The target is the SseB protein N-terminal domain-containing protein from Chloroflexales.

Target sequence: MDAQLFITAALQAGYGVEAAEVALVWARDRLLQGGGSPGRMYIFRSAGNGGGGAGQPPPPTRPRVLLAFRSADDALSFAQASGLGTSPRLAAMGLGQLLTALIQRPSIGALLVASEGDGVLLAGLPTGARIERAALLDQLQIADCRL

Starting minibinder: MRRYVRRLGENRLLLFVADGHYVLYILFAGEPLTEVTLTRREAEDFARARTPREIIRFFRKYGAPLGNYEAEQ

Folding the sequences together gives this model.
């Protein structure tokens, strides 16, 4: 299901099934460098009903980094250290769902998956494995261009 | 470590300033939590932005979308 969600999103963006499968392997390998096997990951989401923007192309924007944690405990430690509070919801996601968010949200320029048990190294800032949106798209294009 | 918390409607913004690191955590309504690194000057400007109008002006100056306040996405 998780991988199929990403494959579907990649097809909708004009890439092939094989390219999507190669990109998933590539992304999984990159996350293994950050420690542990990637299982369920956790992000914070707003409980609010924020409307999206208009459907028009946005002006040039500064890309943002989507922050994910390898366990609920790591996410909660970050929320305590940062003062994020208890209002945001914690959502469990697989890698395919997170990569889908990268493809579908141009305002997100990278995924940062915090190292397990290591949520607050640089002055309370998470460190970890990064997957750049541009690099993911390059993987999808390179694999798609092969015979 | 210094922490600055701002709200813009249903959106929440948290600036962390520590050891030469300036990171703005952004929780837009209906979106996942994201972060962006700021320059020192940008972080100083954010710390001074207290009203909704000032926060909107900050994001317009630094070219970051505000979602429902800038009719983007």
């Amino acid at each position: 299901m998780d991988a199929q969600l990403f494959i579907t999103a990649a097809l909708q963006a004009g890439y092939g099934v094989e390219a999507a499968e190669v990109a998933l392997v590539w992304a999984r390998d990159r996350l293994l460098q950050g420690g542990g096997s990637p299982g369920r990951m956790y992000i914070f989401r707003s409980a609010g009903n924020g409307g999206g923007g208009a459907g028009q192309p946005p002006p040039p924007t500064r890309p943002r980094v989507l922050l994910a944690f390898r366990s609920a405990d790591d996410a909660l430690s970050f929320a305590q250290a940062s003062g994020l509070g208890t209002s945001p919801r914690l959502a469990a996601m697989g890698l395919g769902q997170l990569l889908t968010a990268l493809i579908q949200r141009p305002s997100i320029g990278a995924l940062l998956v915090a190292s397990e048990g290591d949520g607050v190294l640089l002055a309370g800032l998470p460190t970890g494995a990064r997957i750049e949106r541009a690099a993911l798209l390059d993987q999808l294009q390179i694999a798609d261009c092969r015979l | 470590m210094r922490r600055y918390v701002r709200r813009l409607g249903e959106n929440r913004l948290l600036l962390f300033v520590a050891d030469g690191h300036y990171v703005l955590y952004i929780l837009f309504a209906g979106e996942p939590l994201t972060e962006v690194t700021l320059t020192r000057r940008e972080a100083e400007d954010f710390a001074r932005a207290r009203t909704p109008r000032e926060i909107i002006r900050f994001f317009r100056k630094y070219g970051a979308p505000l979602g429902n306040y800038e009719a983007e996405q």

All structures here are modelled, and every effect on binding is a computational judgment of the predicted interface, not a measurement.

## Trial 1: Ala64Ile

The binder's Ala64, a loop residue with no steady target contact, becomes isoleucine. Predicted binding is improved over the start, making this the running best. Ile64 lies against the target's Arg62 and Arg64, and the neighboring binder Pro65 gains the target's Pro60 and Pro63. The larger side chain probably covers the nonpolar stems of the arginines and helps seat the loop.

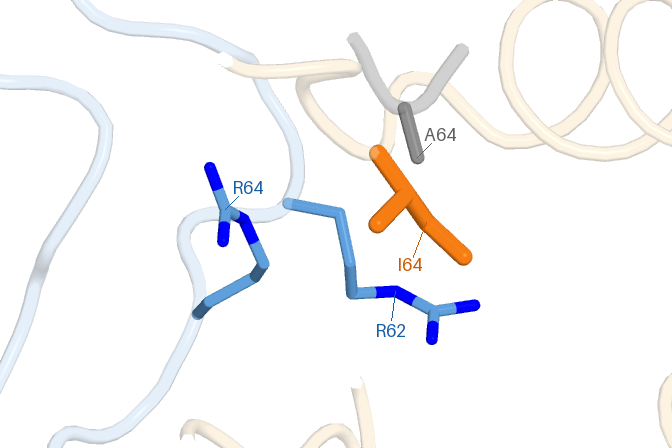
Ala64Ile beside the target's Arg62 and Arg64, with the old side chain gray, the new one orange and target residues blue. Dashes in these pictures mark polar contacts in a single prediction; a bond that most other predictions lack is treated as absent in the text.

## Trial 2: Leu66Trp

In the same binder loop, tryptophan replaces Leu66, which has no lasting contact with the target. The change is computed to be unfavorable and is dropped. Trp66 finds no steady partner either, so the contacts do not explain the loss.

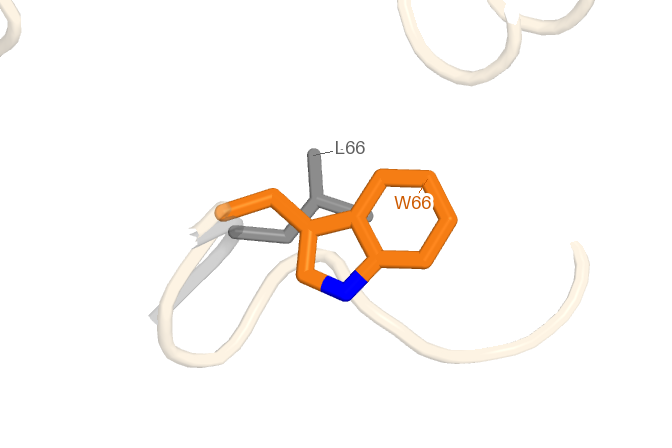
Leu66Trp, with no target residue near enough to be drawn.

## Trial 3: Ile26Gln

Ile26, on the binder's third strand, rests against the target's Arg64 and is changed to glutamine. Predicted binding is sharply reduced, so isoleucine stays. Gln26 only grazes the arginine, which also loses its contact with binder Ile64 and a hydrogen bond from binder Thr34. A branched, nonpolar side chain may hold that arginine in place for its other partners.

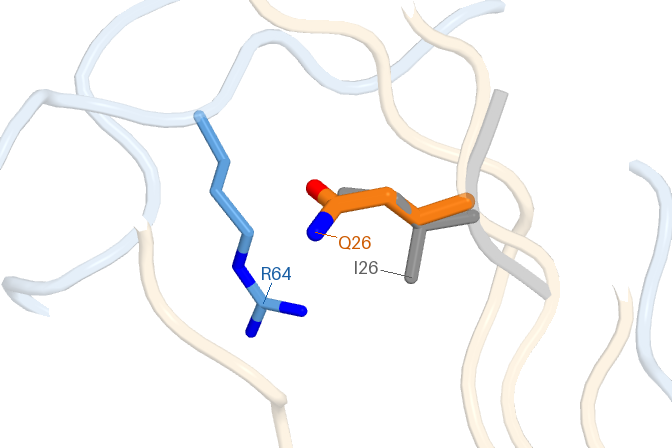
Ile26Gln next to the target's Arg64.

## Trial 4: Glu31Ala

Alanine replaces Glu31, a binder loop residue that forms a salt bridge with the target's Arg64. This is computed to be strongly unfavorable and is not kept. Ala31 makes a backbone hydrogen bond with the target's Ser46, but its methyl group apparently offers little to replace the lost charge pair.

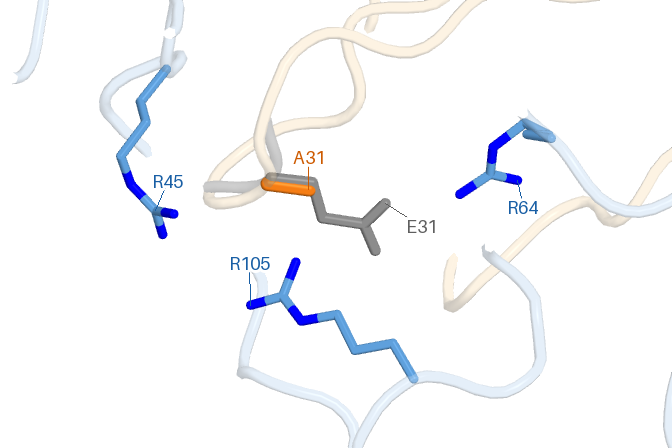
Glu31Ala with the target's Arg45, Arg64 and Arg105.

## Trial 5: Leu27Ser

Leu27, on the binder's third strand, touches the target's Arg45, Ser46 and Pro88. With serine here, predicted binding is essentially unchanged, and the running best keeps leucine. Ser27 hydrogen-bonds to the target's Ser46, as does the backbone of binder Glu31, so polar gains may offset the lost packing.

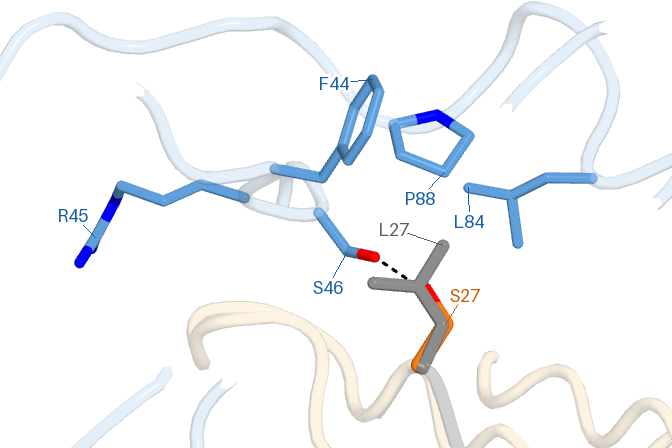
Leu27Ser among the target's Phe44, Arg45, Ser46, Leu84 and Pro88.

## Trial 6: Glu31Asn

The binder's Glu31, paired with the target's Arg64, now becomes asparagine. Predicted binding is greatly reduced, and the change is set aside. The binder cannot be placed with confidence, so its contacts are uncertain. Loss of the negative charge is a plausible cause.

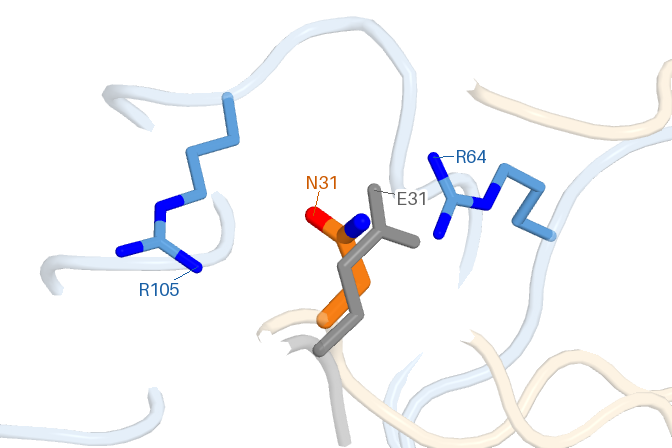
Glu31Asn with the target's Arg64 and Arg105.

## Trial 7: Glu31Asp

Aspartate, also acidic but one carbon shorter, takes the place of binder Glu31 opposite the target's Arg64. Predicted binding is reduced, though less than with alanine or asparagine, and glutamate remains. The salt bridge survives, but binder Phe28 and Val36 lose touch with the arginine. The shorter reach may preserve the charge pair at the expense of the packing around it.

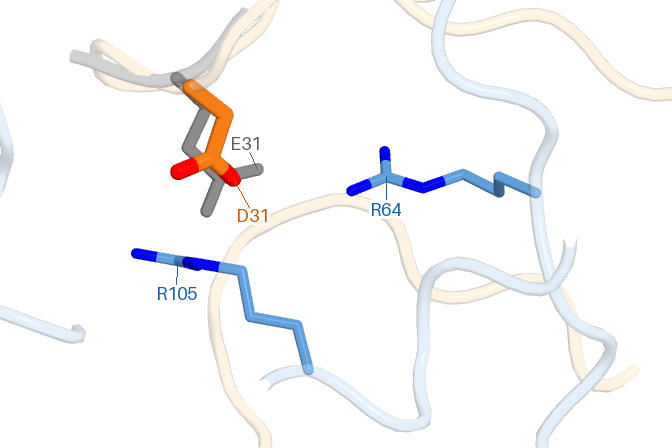
Glu31Asp near the target's Arg64 and Arg105.

## Trial 8: Glu31Trp

This trial exchanges binder Glu31, the salt-bridge partner of the target's Arg64, for tryptophan. The change is computed to be unfavorable and is left out. Trp31 leans on the target's Arg105 instead, and binder Phe28 and Val36 again part from the target's Arg64. The new contact may partly compensate, which would explain why tryptophan costs less than the other uncharged replacements.

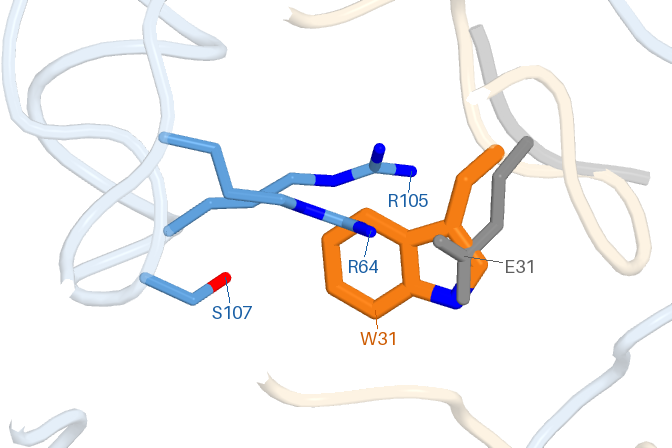
Glu31Trp with the target's Arg64, Arg105 and Ser107.

## Trial 9: Phe16Ile

On the binder's second strand, Phe16 contacts the target's Ser82 and Gly124 and becomes isoleucine. The change is computed to be favorable and joins the running best. Ile16 keeps the target's Ser82 and trades Gly124 for Leu125. Binder Leu14, Asp19 and Tyr25 gain the target's Ser82, Ala123 and Leu125, respectively, suggesting that a smaller side chain lets this face settle closer.

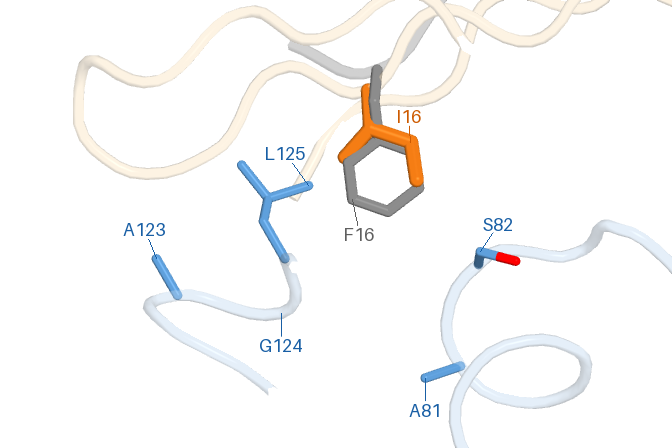
Phe16Ile among the target's Ala81, Ser82, Ala123, Gly124 and Leu125.

## Trial 10: Thr34Ile

Thr34, on the binder's fourth strand, lies along the target's Arg64, Val65 and Leu66 and hydrogen-bonds to the arginine. With isoleucine in its place, predicted binding is greatly reduced, so threonine is retained. Ile34 still touches the target's Arg64 and Val65, but loses Leu66 and the hydrogen bond, while binder Ile26 separates from the arginine. Both the missing hydroxyl and the added bulk could be responsible.

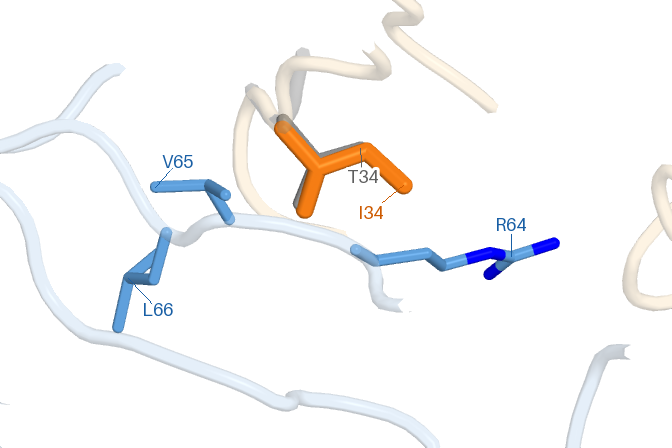
Thr34Ile alongside the target's Arg64, Val65 and Leu66.

## Trial 11: Val36Phe

Further along that binder strand, phenylalanine replaces Val36, which meets the target's Arg62 and Arg64. The substitution is computed to be strongly unfavorable and is discarded. The ring keeps both arginines and adds the target's Pro63, but binder Ile64 loses its contact with both. Phe36 probably crowds out a useful neighbor.

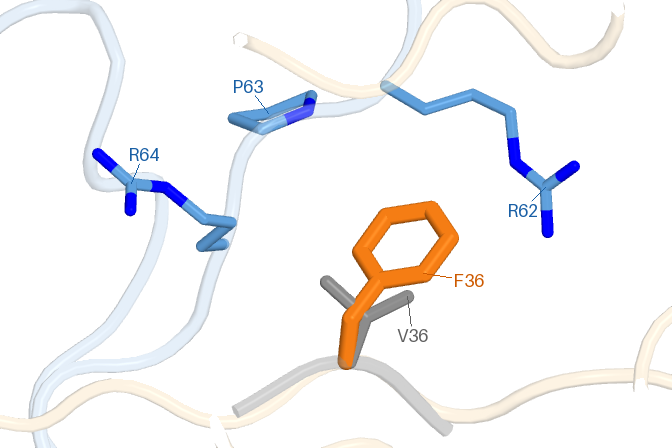
Val36Phe with the target's Arg62, Pro63 and Arg64.

## Trial 12: Gly67Trp

Gly67, a binder loop residue that only brushes the target's Arg64, becomes tryptophan. Predicted binding is reduced, and glycine stays. Trp67 reaches the target's Gly52 and Gly53, while binder Thr37 loses a backbone hydrogen bond to the target's Arg62. A glycine-rich stretch is likely too mobile to reward the contact, and the binder loop may need its own glycine's flexibility.

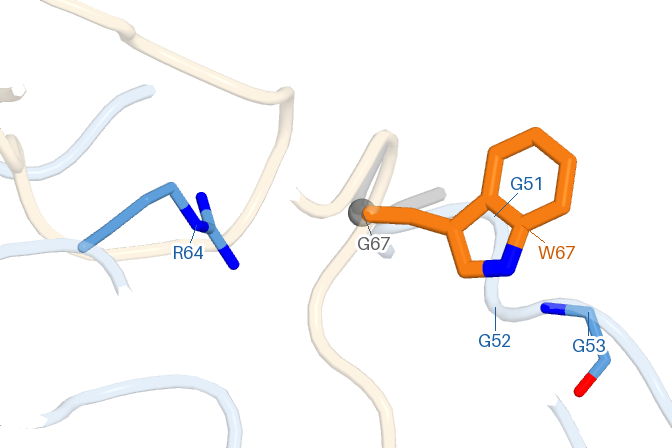
Gly67Trp near the target's Gly51, Gly52, Gly53 and Arg64.

## Trial 13: Asp19Ser

Serine replaces Asp19, which sits in a binder loop against the target's Ala123. Predicted binding is about the same, and the running best stands. Ser19 hardly reaches the alanine, suggesting that this contact contributes little.

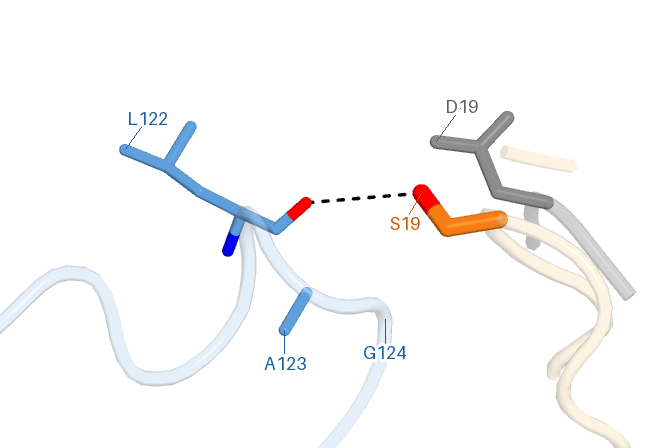
Asp19Ser beside the target's Leu122, Ala123 and Gly124.

## Trial 14: Pro32Ile

The binder's loop residue Pro32, resting on the target's Leu66, is changed to isoleucine. This is computed to be unfavorable, so proline is kept. Ile32 holds that contact and adds the target's Ile43, but binder Pro65 loses a backbone hydrogen bond to the target's Arg64. Proline's restraint on the loop may matter more than extra nonpolar surface.

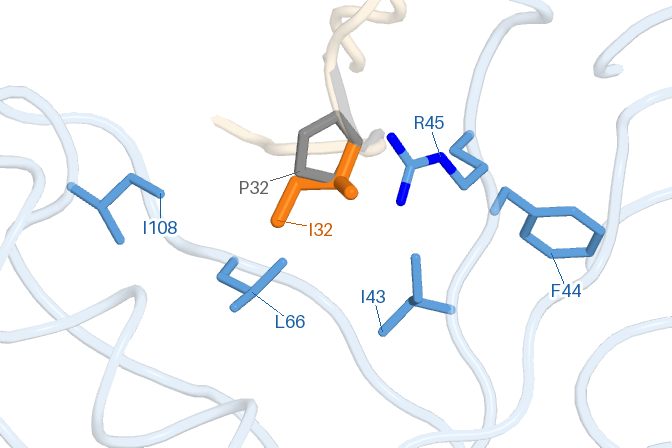
Pro32Ile with the target's Ile43, Phe44, Arg45, Leu66 and Ile108.

## Trial 15: Glu35Phe

Glu35, on the binder's fourth strand, touches the target's Val65 and pairs with it backbone to backbone. With phenylalanine here, predicted binding is improved, and the change is carried forward. Phe35 keeps both interactions and extends to the target's Leu67, Leu112 and Pro126. This hydrophobic patch likely suits an aromatic ring better than a carboxylate. Nearby contacts also shift, with binder Ile16 moving from the target's Leu125 to Leu121.

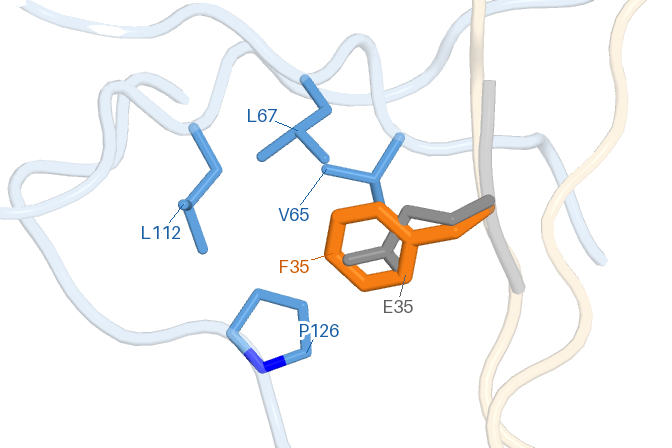
Glu35Phe among the target's Val65, Leu67, Leu112 and Pro126.

## Trial 16: His21Asn

On the binder's third strand, His21 contacts the target's Gly124 and Leu125 and becomes asparagine. Predicted binding is effectively unchanged, so histidine remains. Asn21 still meets the leucine, which suggests that the ring is dispensable.

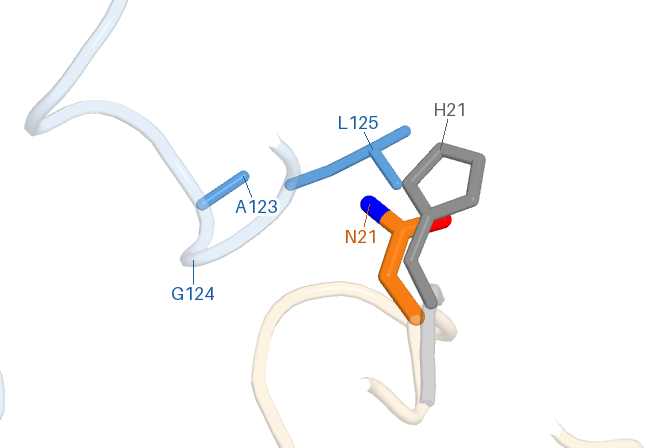
His21Asn next to the target's Ala123, Gly124 and Leu125.

## Trial 17: Pro65Asp

Aspartate replaces Pro65, a binder loop residue touching the target's Pro60, Pro63, Arg64 and Ser107. The change is computed to be roughly neutral and is not adopted. Asp65 forms a salt bridge with the target's Arg64 and keeps Pro60 and Ser107, but gives up Pro63. The new charge pair may simply balance the lost packing and rigidity.

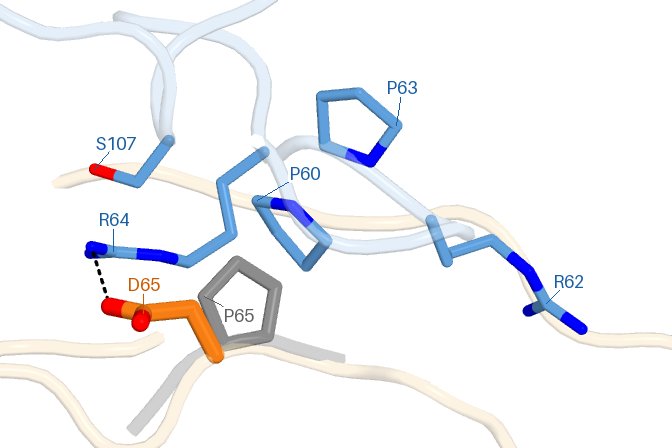
Pro65Asp with the target's Pro60, Arg62, Pro63, Arg64 and Ser107.

## The overall best

The best design carries Phe16Ile+Glu35Phe+Ala64Ile. Its predicted binding is greatly improved over the start, and its interface is modelled with confidence.

Final sequence: MRRYVRRLGENRLLLIVADGHYVLYILFAGEPLTFVTLTRREAEDFARARTPREIIRFFRKYGIPLGNYEAEQ

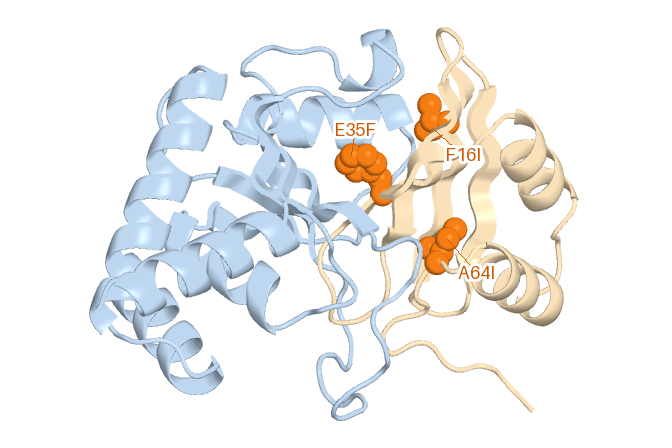
The final complex, with the target pale blue, the binder pale orange and the side chains of Phe16Ile+Glu35Phe+Ala64Ile as orange spheres.

## What this target wants

The predictions favor a binder that closely surrounds the target's Arg64, since every large loss comes from changing a residue that touches it. On the binder, that means nonpolar Ile26, an acid with glutamate's reach at 31, small hydroxyl-bearing Thr34, compact Val36 and a hydrophobic residue such as isoleucine at 64.

Backbone hydrogen bonds align the models, linking binder Leu33 to the target's Phe44 and Leu67, and binder Phe35 to the target's Val65. The predictions prefer an aromatic ring to an acid at binder position 35, facing the target's Leu67, Leu112 and Pro126, but prefer isoleucine to phenylalanine at binder position 16. Binder positions 19, 21, 27 and 65 each tolerate the one polar replacement tried, without a predicted gain.

The binder changes to avoid are shortening or neutralizing Glu31, making Ile26 polar, enlarging Thr34 or Val36, replacing Pro32 with isoleucine, and putting tryptophan at 66 or 67. Added bulk is computed to help at 35 and 64, where it meets nonpolar surface, but touching more of the target is not enough when the interactions around its Arg62 and Arg64 suffer.